The target was killer cell lectin-like receptor subfamily B member 1B allele A isoform X1, from Erpetoichthys calabaricus.

Target sequence: MAIKVYEGDHTQQTESIADKSNKCCPDLWVKRRKNCYYFSVNKTTWERSNWQCGSHGSQLAAAEDEEELDFLIDYCRSYLIFWIGLKRNPKEGWSWINEQLFNLSWKTQVKEDGGDCALVRKQSVQSKTCSTGFHWICKKPLEHYNPSNTTGVCRVLGSDGSG

Starting nanobody, numbered sequentially: QVQLQESGGGLVQPGGSLRLSCSASGSLSDIYRIGWYRQALGKQRELVANIIIFDGKTYIDSVKGRFTISRDNAKNMVYLQMNSLKPEDTAVYFCNAILVVSGDSGDLEDYWGQGTQVTVSS

Here is the predicted structure of the unmutated complex.
Amino acid sequence: MAIKVYEGDHTQQTESIADKSNKCCPDLWVKRRKNCYYFSVNKTTWERSNWQCGSHGSQLAAAEDEEELDFLIDYCRSYLIFWIGLKRNPKEGWSWINEQLFNLSWKTQVKEDGGDCALVRKQSVQSKTCSTGFHWICKKPLEHYNPSNTTGVCRVLGSDGSG
Amino acid sequence: QVQLQESGGGLVQPGGSLRLSCSASGSLSDIYRIGWYRQALGKQRELVANIIIFDGKTYIDSVKGRFTISRDNAKNMVYLQMNSLKPEDTAVYFCNAILVVSGDSGDLEDYWGQGTQVTVSS
């Protein structure tokens, strides 16, 4: 099994590269399009995972379109399992933590496997009991340069990478 | 089990270059993160450079533009090219790999090499 390596999921070099000269991601975060993603080393419950994301100015990853969901799934490979920001409301069904409902027209749907929290793994999205320990994915928008950095490198203070 | 072994350390003058190598006795095909840390005398170990899964590369600010991390999957090797070395780069450099445990729970295992000394003498 070969592991493909991506730096931010990019399919080809199109027109908008020149539009983002002053925005970047913190160290150890993966850049894709207009967002930064952190794939944790540690494991914890769904709620503690979201709290960890909050401590870095982010939230558990909520996919805004099918291509983003596919990116998150592809990042998992065969063995990796990550909580995402998708949780079942008893009356309304699956919704993202940004309060948008999960789009039932998408090709990938939540495979029921118990529980009310969703994770990504090998080519699927699955439900699991929210108190189970898994890795997690945080997402936040690109951030502007911190002009206090003398090197001009994009660095976000407060990113400690702790689990 | 994976064992990591660093090589390529040594004594160099300021402005010089060194290339560190990290070899693995097992497969590195399931890498979650792999990279280099360093520990100067009397200081805490700090990250220097990492390759995150899918070839995302990160560097600490003090080495950006001077150090380059790379890997050769076919040879199970990770490299750190260190250019424009400064006395403050003097430290023991450690190779670190975090690997995905195959086939099951998505657990991660953490492996460290023994370290190699880099000394930049003025």

Every structure and binding outcome described here was predicted by computation rather than measured.

## Variant 1

The binder's Ile52 (CDR2) was changed to Leu and Asp107 (CDR3) to Ala. Neither had assignable contacts, since the starting design could not be placed reliably on the target. With these changes, predicted binding went down. Placement remained uncertain, and the start stayed the running best.

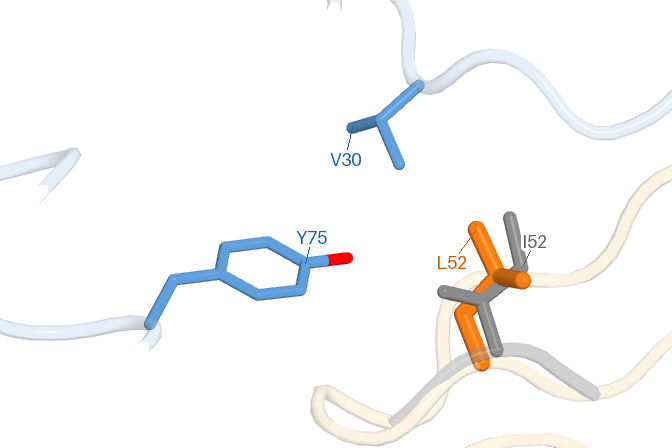
Ile52 to Leu near target Val30 and Tyr75, with the old binder overlaid on the new pose (old side chain gray, new orange, target residues blue). Dashes in these pictures mark polar contacts in a single prediction; the discussion ignores those that don't recur across predictions.

## Variant 2

The binder's Ile53 (CDR2), also without known partners, was changed to Leu. According to the structural model, this left binding essentially unaffected. No dependable pose emerged, and the change was dropped.

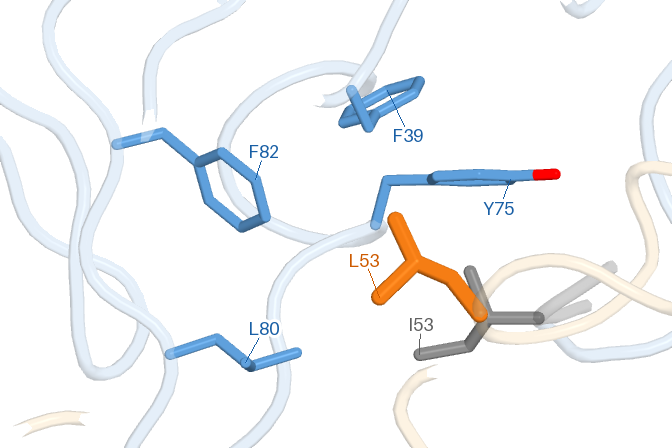
Ile53 to Leu, with target Phe39, Tyr75, Leu80 and Phe82.

## Variant 3

Changing Thr58 to Ser removed a methyl group from CDR2. According to the prediction, the binder was about as good as before at holding the target. Its position stayed unresolved, and Thr58 was retained.

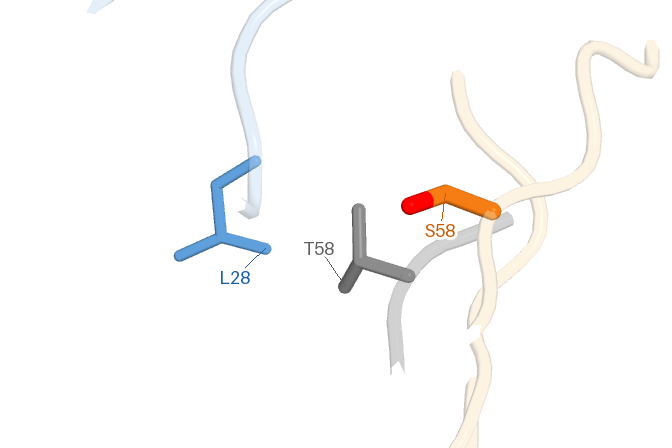
Thr58 to Ser beside target Leu28.

## Variant 4

Phe54 to Tyr in CDR2 was combined with Gly106 to Asp and Leu108 to Phe in CDR3. Predicted binding stayed roughly level. There was still no interface to interpret, and none was kept.

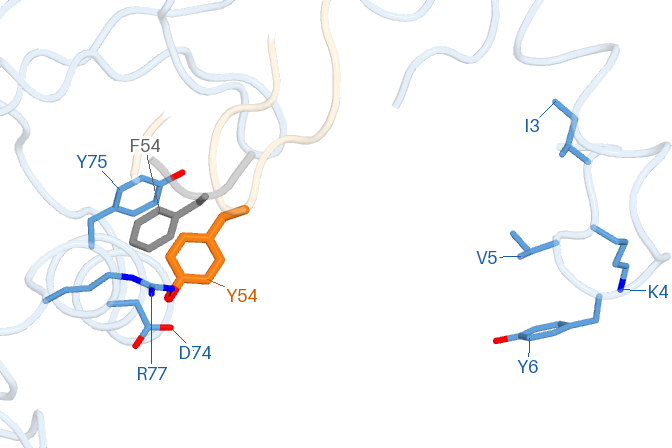
Phe54 to Tyr near target Asp74, Tyr75 and Arg77.

## Variant 5

Ile52 to Tyr in CDR2 accompanied Asp104 to Tyr and Gly106 to Ser in CDR3. According to the model, these decreased binding. Without a trustworthy pose the cause was unclear, and the start remained the running best.

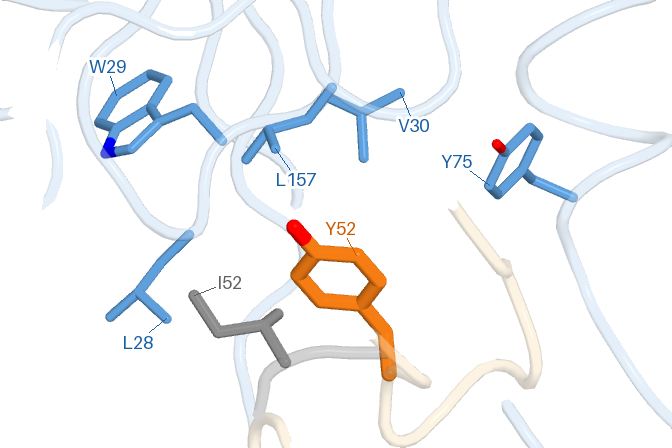
Ile52 to Tyr among target Leu28, Trp29, Val30 and Tyr75.

## Variant 6

Tyr32 to Phe removed a hydroxyl from a CDR1 residue whose contacts were undefined. According to the prediction, this made the binder better at holding the target, and it became the running best. In the now credible pose, Phe32 lay against target Phe39, Ser40, Val41, Leu80 and Phe82. This largely hydrophobic patch probably favored a ring that could be buried without stripping water from a hydroxyl.

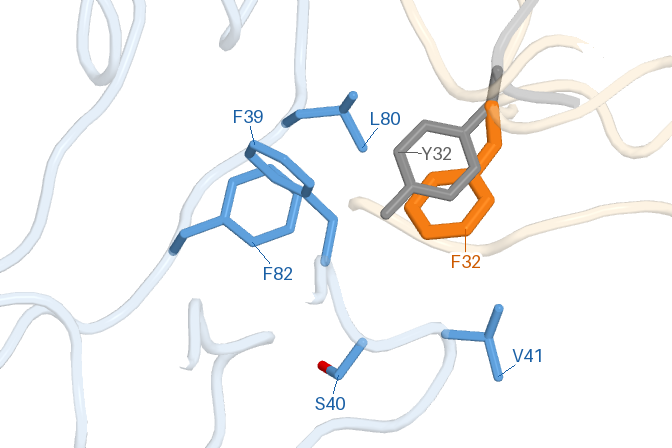
Tyr32 to Phe, with target Phe39, Ser40, Val41, Leu80 and Phe82.

## Variant 7

The binder's Phe32, seated in that patch, was changed to Trp, Asp55 (CDR2) to Gly and Asp104 to Ser. Asp55 had grazed target Tyr75, and Asp104 target Tyr79 and Arg121. Predicted binding fell sharply, and the variant was discarded. The pose became unreliable, possibly because the indole was too large for the patch, although that change was not isolated.

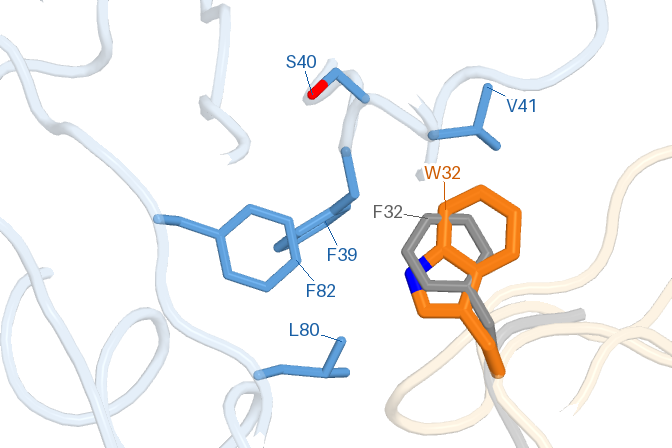
Phe32 to Trp, overlaid on the earlier pose, near target Phe39, Val41, Leu80 and Phe82.

## Variant 8

The binder received Ile53 to Ala, Phe54 to Leu and, at the interface edge, Asp104 to Ile. Ile53 had rested on target Phe39 and Tyr75, and Phe54 on Tyr75 and Arg77. According to the model, binding was largely unaffected, so the running best stood.

In a shifted pose, Ala53 kept only target Tyr75, Leu54 skimmed Val5 and Arg77, and Ile104 had no stable partner. New packing between binder Leu108 and target Leu80 may have offset the losses.

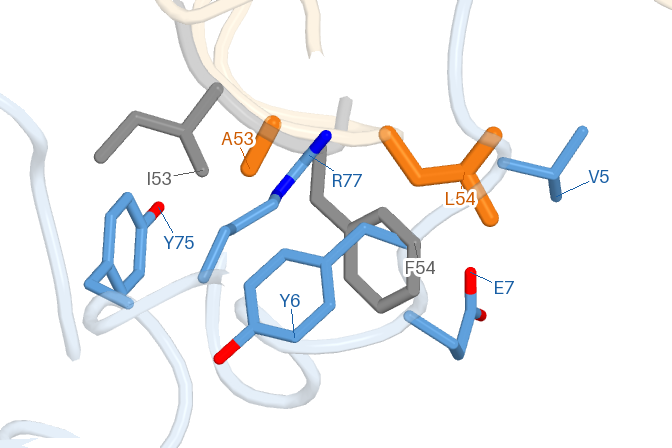
Phe54 to Leu and Ile53 to Ala near target Val5, Tyr75 and Arg77, with the old binder overlaid on the new pose.

## Variant 9

The binder's Phe54, on target Tyr75 and Arg77, was again changed to Leu, now with Asp104 to Glu. The binder was predicted to hold the target better and became the running best.

Leu54 met target Asp74, Tyr75 and Arg77, while Glu104 brushed Ile81 and Arg121. Binder Asn50 gained target Leu28, and binder Ser102 lost Tyr79. Comparison with variant 8 suggested that leucine fitted better with more than alanine beside it, though Glu104 may also have contributed.

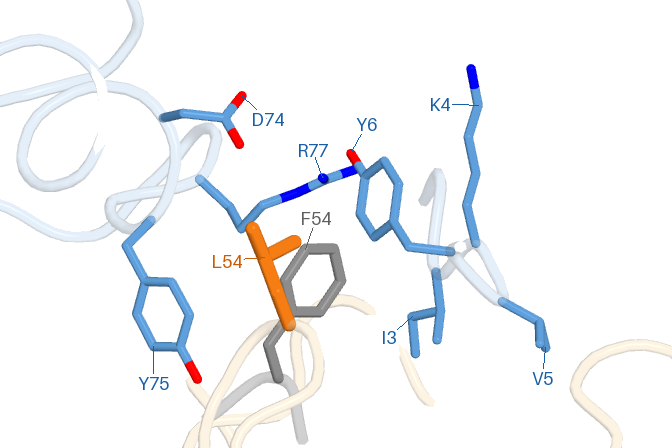
Phe54 to Leu beside target Asp74, Tyr75 and Arg77.

## Variant 10

Ile31 to Leu (CDR1), Asp55 to Gly and Ser105 to Tyr (CDR3) were made together. Ile31 had touched target Ile3, Asp55 had grazed target Tyr6, Gly8 and Tyr75, and Ser105 had a backbone hydrogen bond to target Lys43. Predicted binding dropped steeply, and all three were rejected. No reliable pose remained; crowding by the bulky tyrosine was one possible cause.

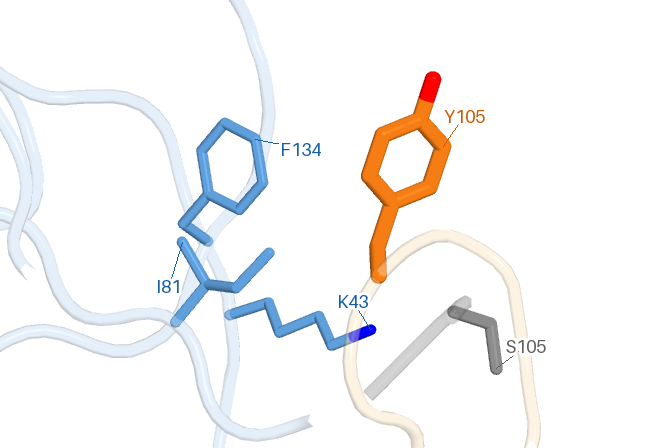
Ser105 to Tyr near target Lys43, Ile81 and Phe134.

## Variant 11

Phe32 to Tyr restored the binder's hydroxyl at the hydrophobic patch, alongside Ile52 to Thr and Ile53 to Val. Ile52 had contacted target Leu28 and Val30, with a backbone hydrogen bond to Tyr75, while Ile53 had covered target Phe39, Tyr75 and Leu80. According to the model, the changes greatly decreased binding, and none was kept.

The binder moved. Tyr32 hydrogen-bonded to the backbone of target Phe39 but packed only against Leu80, Thr52 disengaged, and Val53 met target Tyr75 and Arg77. Binder Leu47, Asn50 and Gly56 also lost contacts. The new polar interactions apparently could not replace the nonpolar packing.

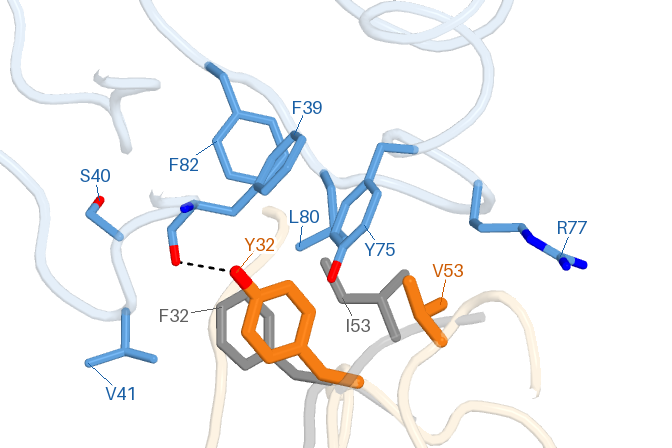
Phe32 to Tyr and Ile53 to Val, with target Phe39, Tyr75, Arg77 and Leu80.

## Variant 12

Asp30 in CDR1, in faint contact with target Met1, Ser78 and Tyr79, was changed to Asn. According to the prediction, this made the binder far worse at holding the target, and it was set aside. Asn30 hydrogen-bonded to target Ser78, but the pose shifted, separating binder Asn50 from target Leu28 and breaking the backbone bond from binder Gly56 to Tyr75. These losses presumably outweighed the gain.

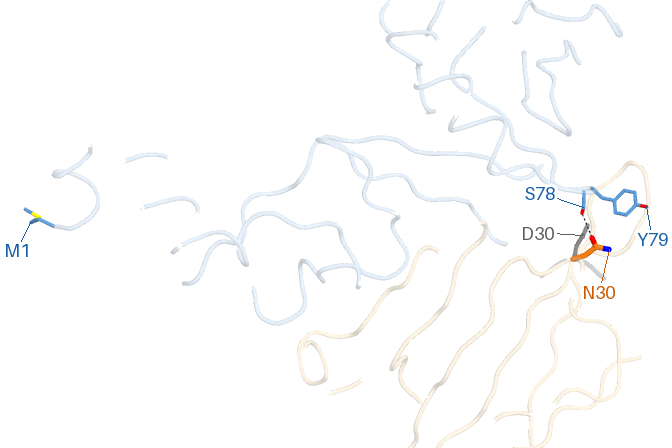
Asp30 to Asn near target Met1, Ser78 and Tyr79.

## Variant 13

The binder's Asp30 to Asn was repeated with Ile52 to Asp and Thr58 to Ala. Ile52 had engaged target Leu28, Val30 and Tyr75, and Thr58 had skimmed Leu28 and Trp29. Predicted binding went up, giving a new running best.

In the altered pose, Asp52 lay against target Tyr75 and hydrogen-bonded to it, binder Leu54 reached Phe71, Asn30 only grazed Tyr79, and Ala58 had no lasting contact. Binder Phe32 lost target Ser40 and Phe82, and Asn50 lost Leu28. Since Asn30 alone had been harmful, the gain probably depended on position 52 or 58, with the polar contact of Asp52 the more evident candidate.

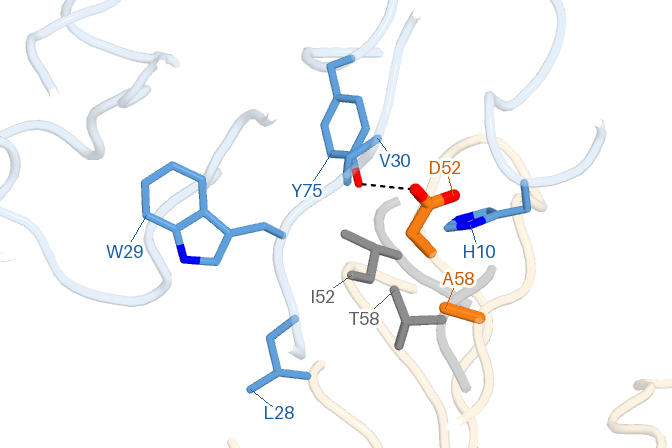
Ile52 to Asp and Thr58 to Ala among target His10, Leu28, Val30 and Tyr75.

## Variant 14

Ile31 to Leu and Asp55 to Gly altered binder residues that now lacked steady partners. According to the model, the pair decreased binding and was not kept. Neither replacement engaged the target, although the pose shifted, so the contacts did not explain the loss.

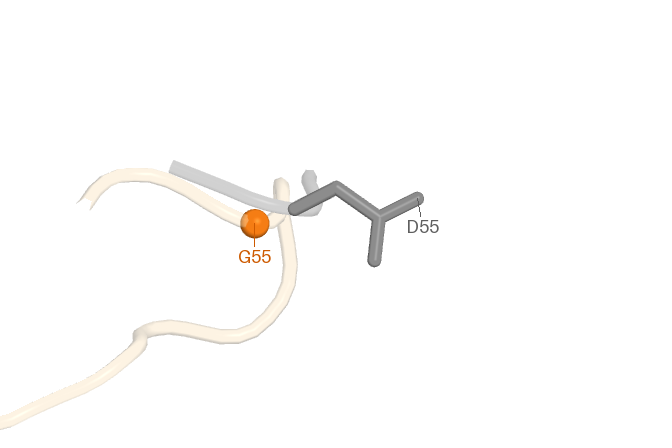
Asp55 to Gly, with no target residue close enough to draw.

## Variant 15

The binder received Arg33 to Ser (CDR1), Leu54 to Lys and Leu108 to Phe. Arg33 had leaned on target Leu28, Leu54 on target Phe71, Tyr75 and Arg77, and Leu108 on target Val41 and His135. The predicted hold became much worse, and the running best stood. The binder could no longer be placed reliably. Lysine may have been repelled by target Arg77, but either accompanying change could also have disrupted packing.

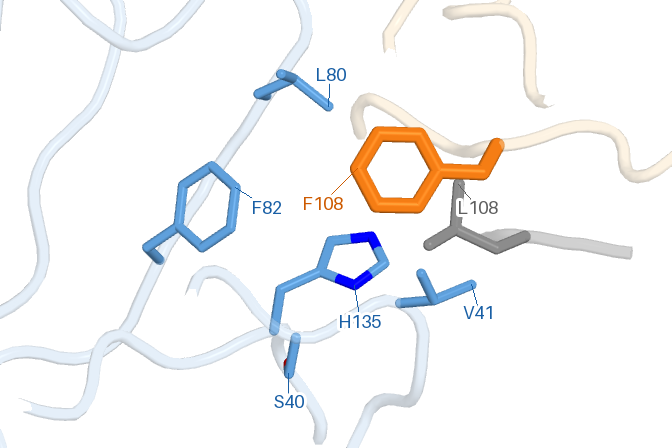
Leu108 to Phe near target Val41, Leu80, Phe82 and His135.

## Variant 16

In CDR2, Asp52, bonded to target Tyr75, was changed to Val, and the unengaged Lys57 to Thr. Predicted binding went down markedly, and both were discarded.

Val52 settled against target Val30 and Phe39 with a backbone bond to Tyr75, while Thr57 grazed Trp29. As the binder moved, its Phe32 regained target Phe82, but its Leu47 lost Asp27 and its Leu54 lost Phe71. Local hydrophobic packing seemed to come at the expense of the wider fit.

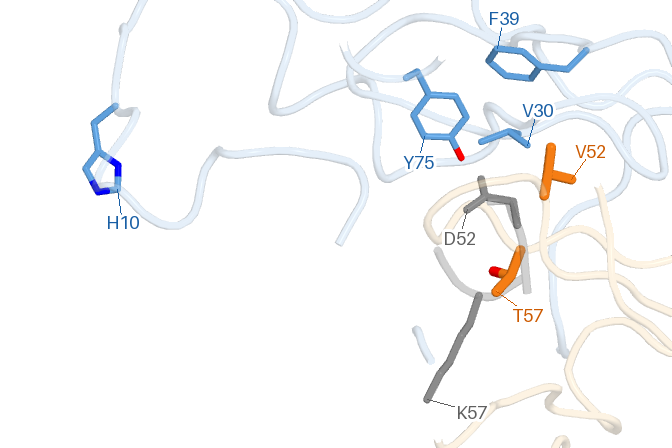
Asp52 to Val and Lys57 to Thr, with target His10, Val30, Phe39 and Tyr75.

## Variant 17

The binder's Leu54, against target Phe71, Tyr75 and Arg77, was changed to Tyr. According to the model, this greatly decreased binding, so leucine stayed. Tyr54 touched target Ile3, Tyr75 and Arg77 and hydrogen-bonded to the backbone of Asp74 and Tyr75. However, it lost Phe71, and binder Val100 left target Tyr79. The larger ring probably displaced the binder.

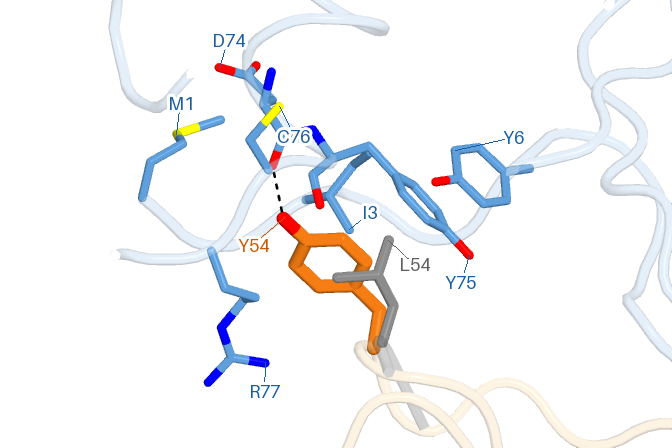
Leu54 to Tyr near target Ile3, Asp74, Tyr75 and Arg77.

## Variant 18

The binder received Ile53 to Pro, Asp55 to Gly and Ser105 to Thr. Ile53 had rested on target Tyr75 and Arg77, Asp55 had no steady partner, and Ser105 had brushed target Lys43. According to the prediction, the binder became better at holding the target, and all three were kept.

Pro53 added target Leu80, Thr105 made a backbone hydrogen bond to Lys43, and Gly55 remained unengaged. Binder Asn30 and Ile31 engaged target Tyr79, and Phe32 recovered Ser40, although Asp52 lost its hydrogen bond to Tyr75. Proline and the branched threonine may have restrained their loops favorably, but neither was tested alone.

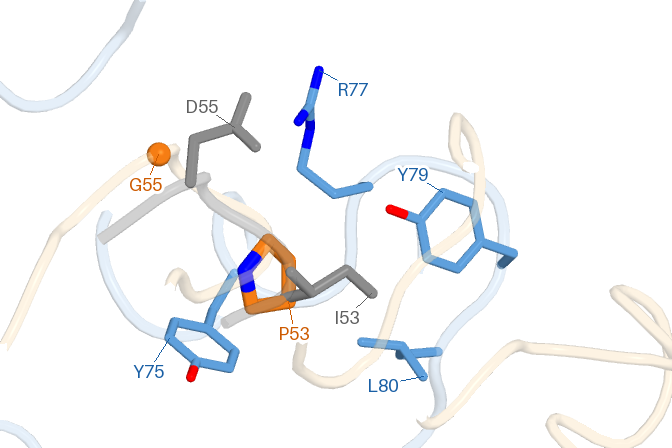
Ile53 to Pro and Asp55 to Gly, with target Tyr75, Arg77, Tyr79 and Leu80.

## The resulting interface

Variant 18 was the overall best, with predicted binding far better than that of the start. It carried Asn30, Phe32, Asp52, Pro53, Leu54, Gly55, Ala58, Glu104 and Thr105.

Final sequence: QVQLQESGGGLVQPGGSLRLSCSASGSLSNIFRIGWYRQALGKQRELVANIDPLGGKAYIDSVKGRFTISRDNAKNMVYLQMNSLKPEDTAVYFCNAILVVSGETGDLEDYWGQGTQVTVSS

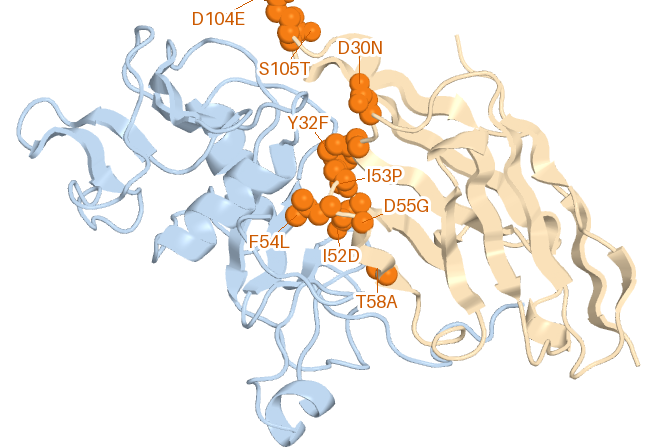
The final complex, with the target pale blue, the binder pale orange and side chains differing from the start as orange spheres.

The predictions favored closely fitted hydrophobic side chains at the center: Phe at binder position 32 on the target's Phe39, Val41, Leu80 and Phe82, and Pro53 and Leu54 around target Tyr75 and Arg77. Asp was favored at binder position 52, at least with its accompanying changes, and finally lay on target Tyr75 while hydrogen-bonding to His10.

Around this center, the favored model placed binder Arg33 and framework Leu47 on target Leu28, Val100 on target Tyr79 and Leu80, and Leu108 on target Val41 and His135. CDR3 supplied a polar edge, with backbone hydrogen bonds from Thr105 and Gly106 and a salt bridge from Asp107 to target Lys43.

The predictions disfavored Tyr at binder position 32 and in place of Leu54. Less certainly, because other changes accompanied them, they also disfavored Trp32, Lys54, Tyr105, and Leu, Tyr, Thr or Val at position 52. Overall, they favored preserving packing across the interface over adding a hydrogen bond that came with an unfavorable shift of the binder.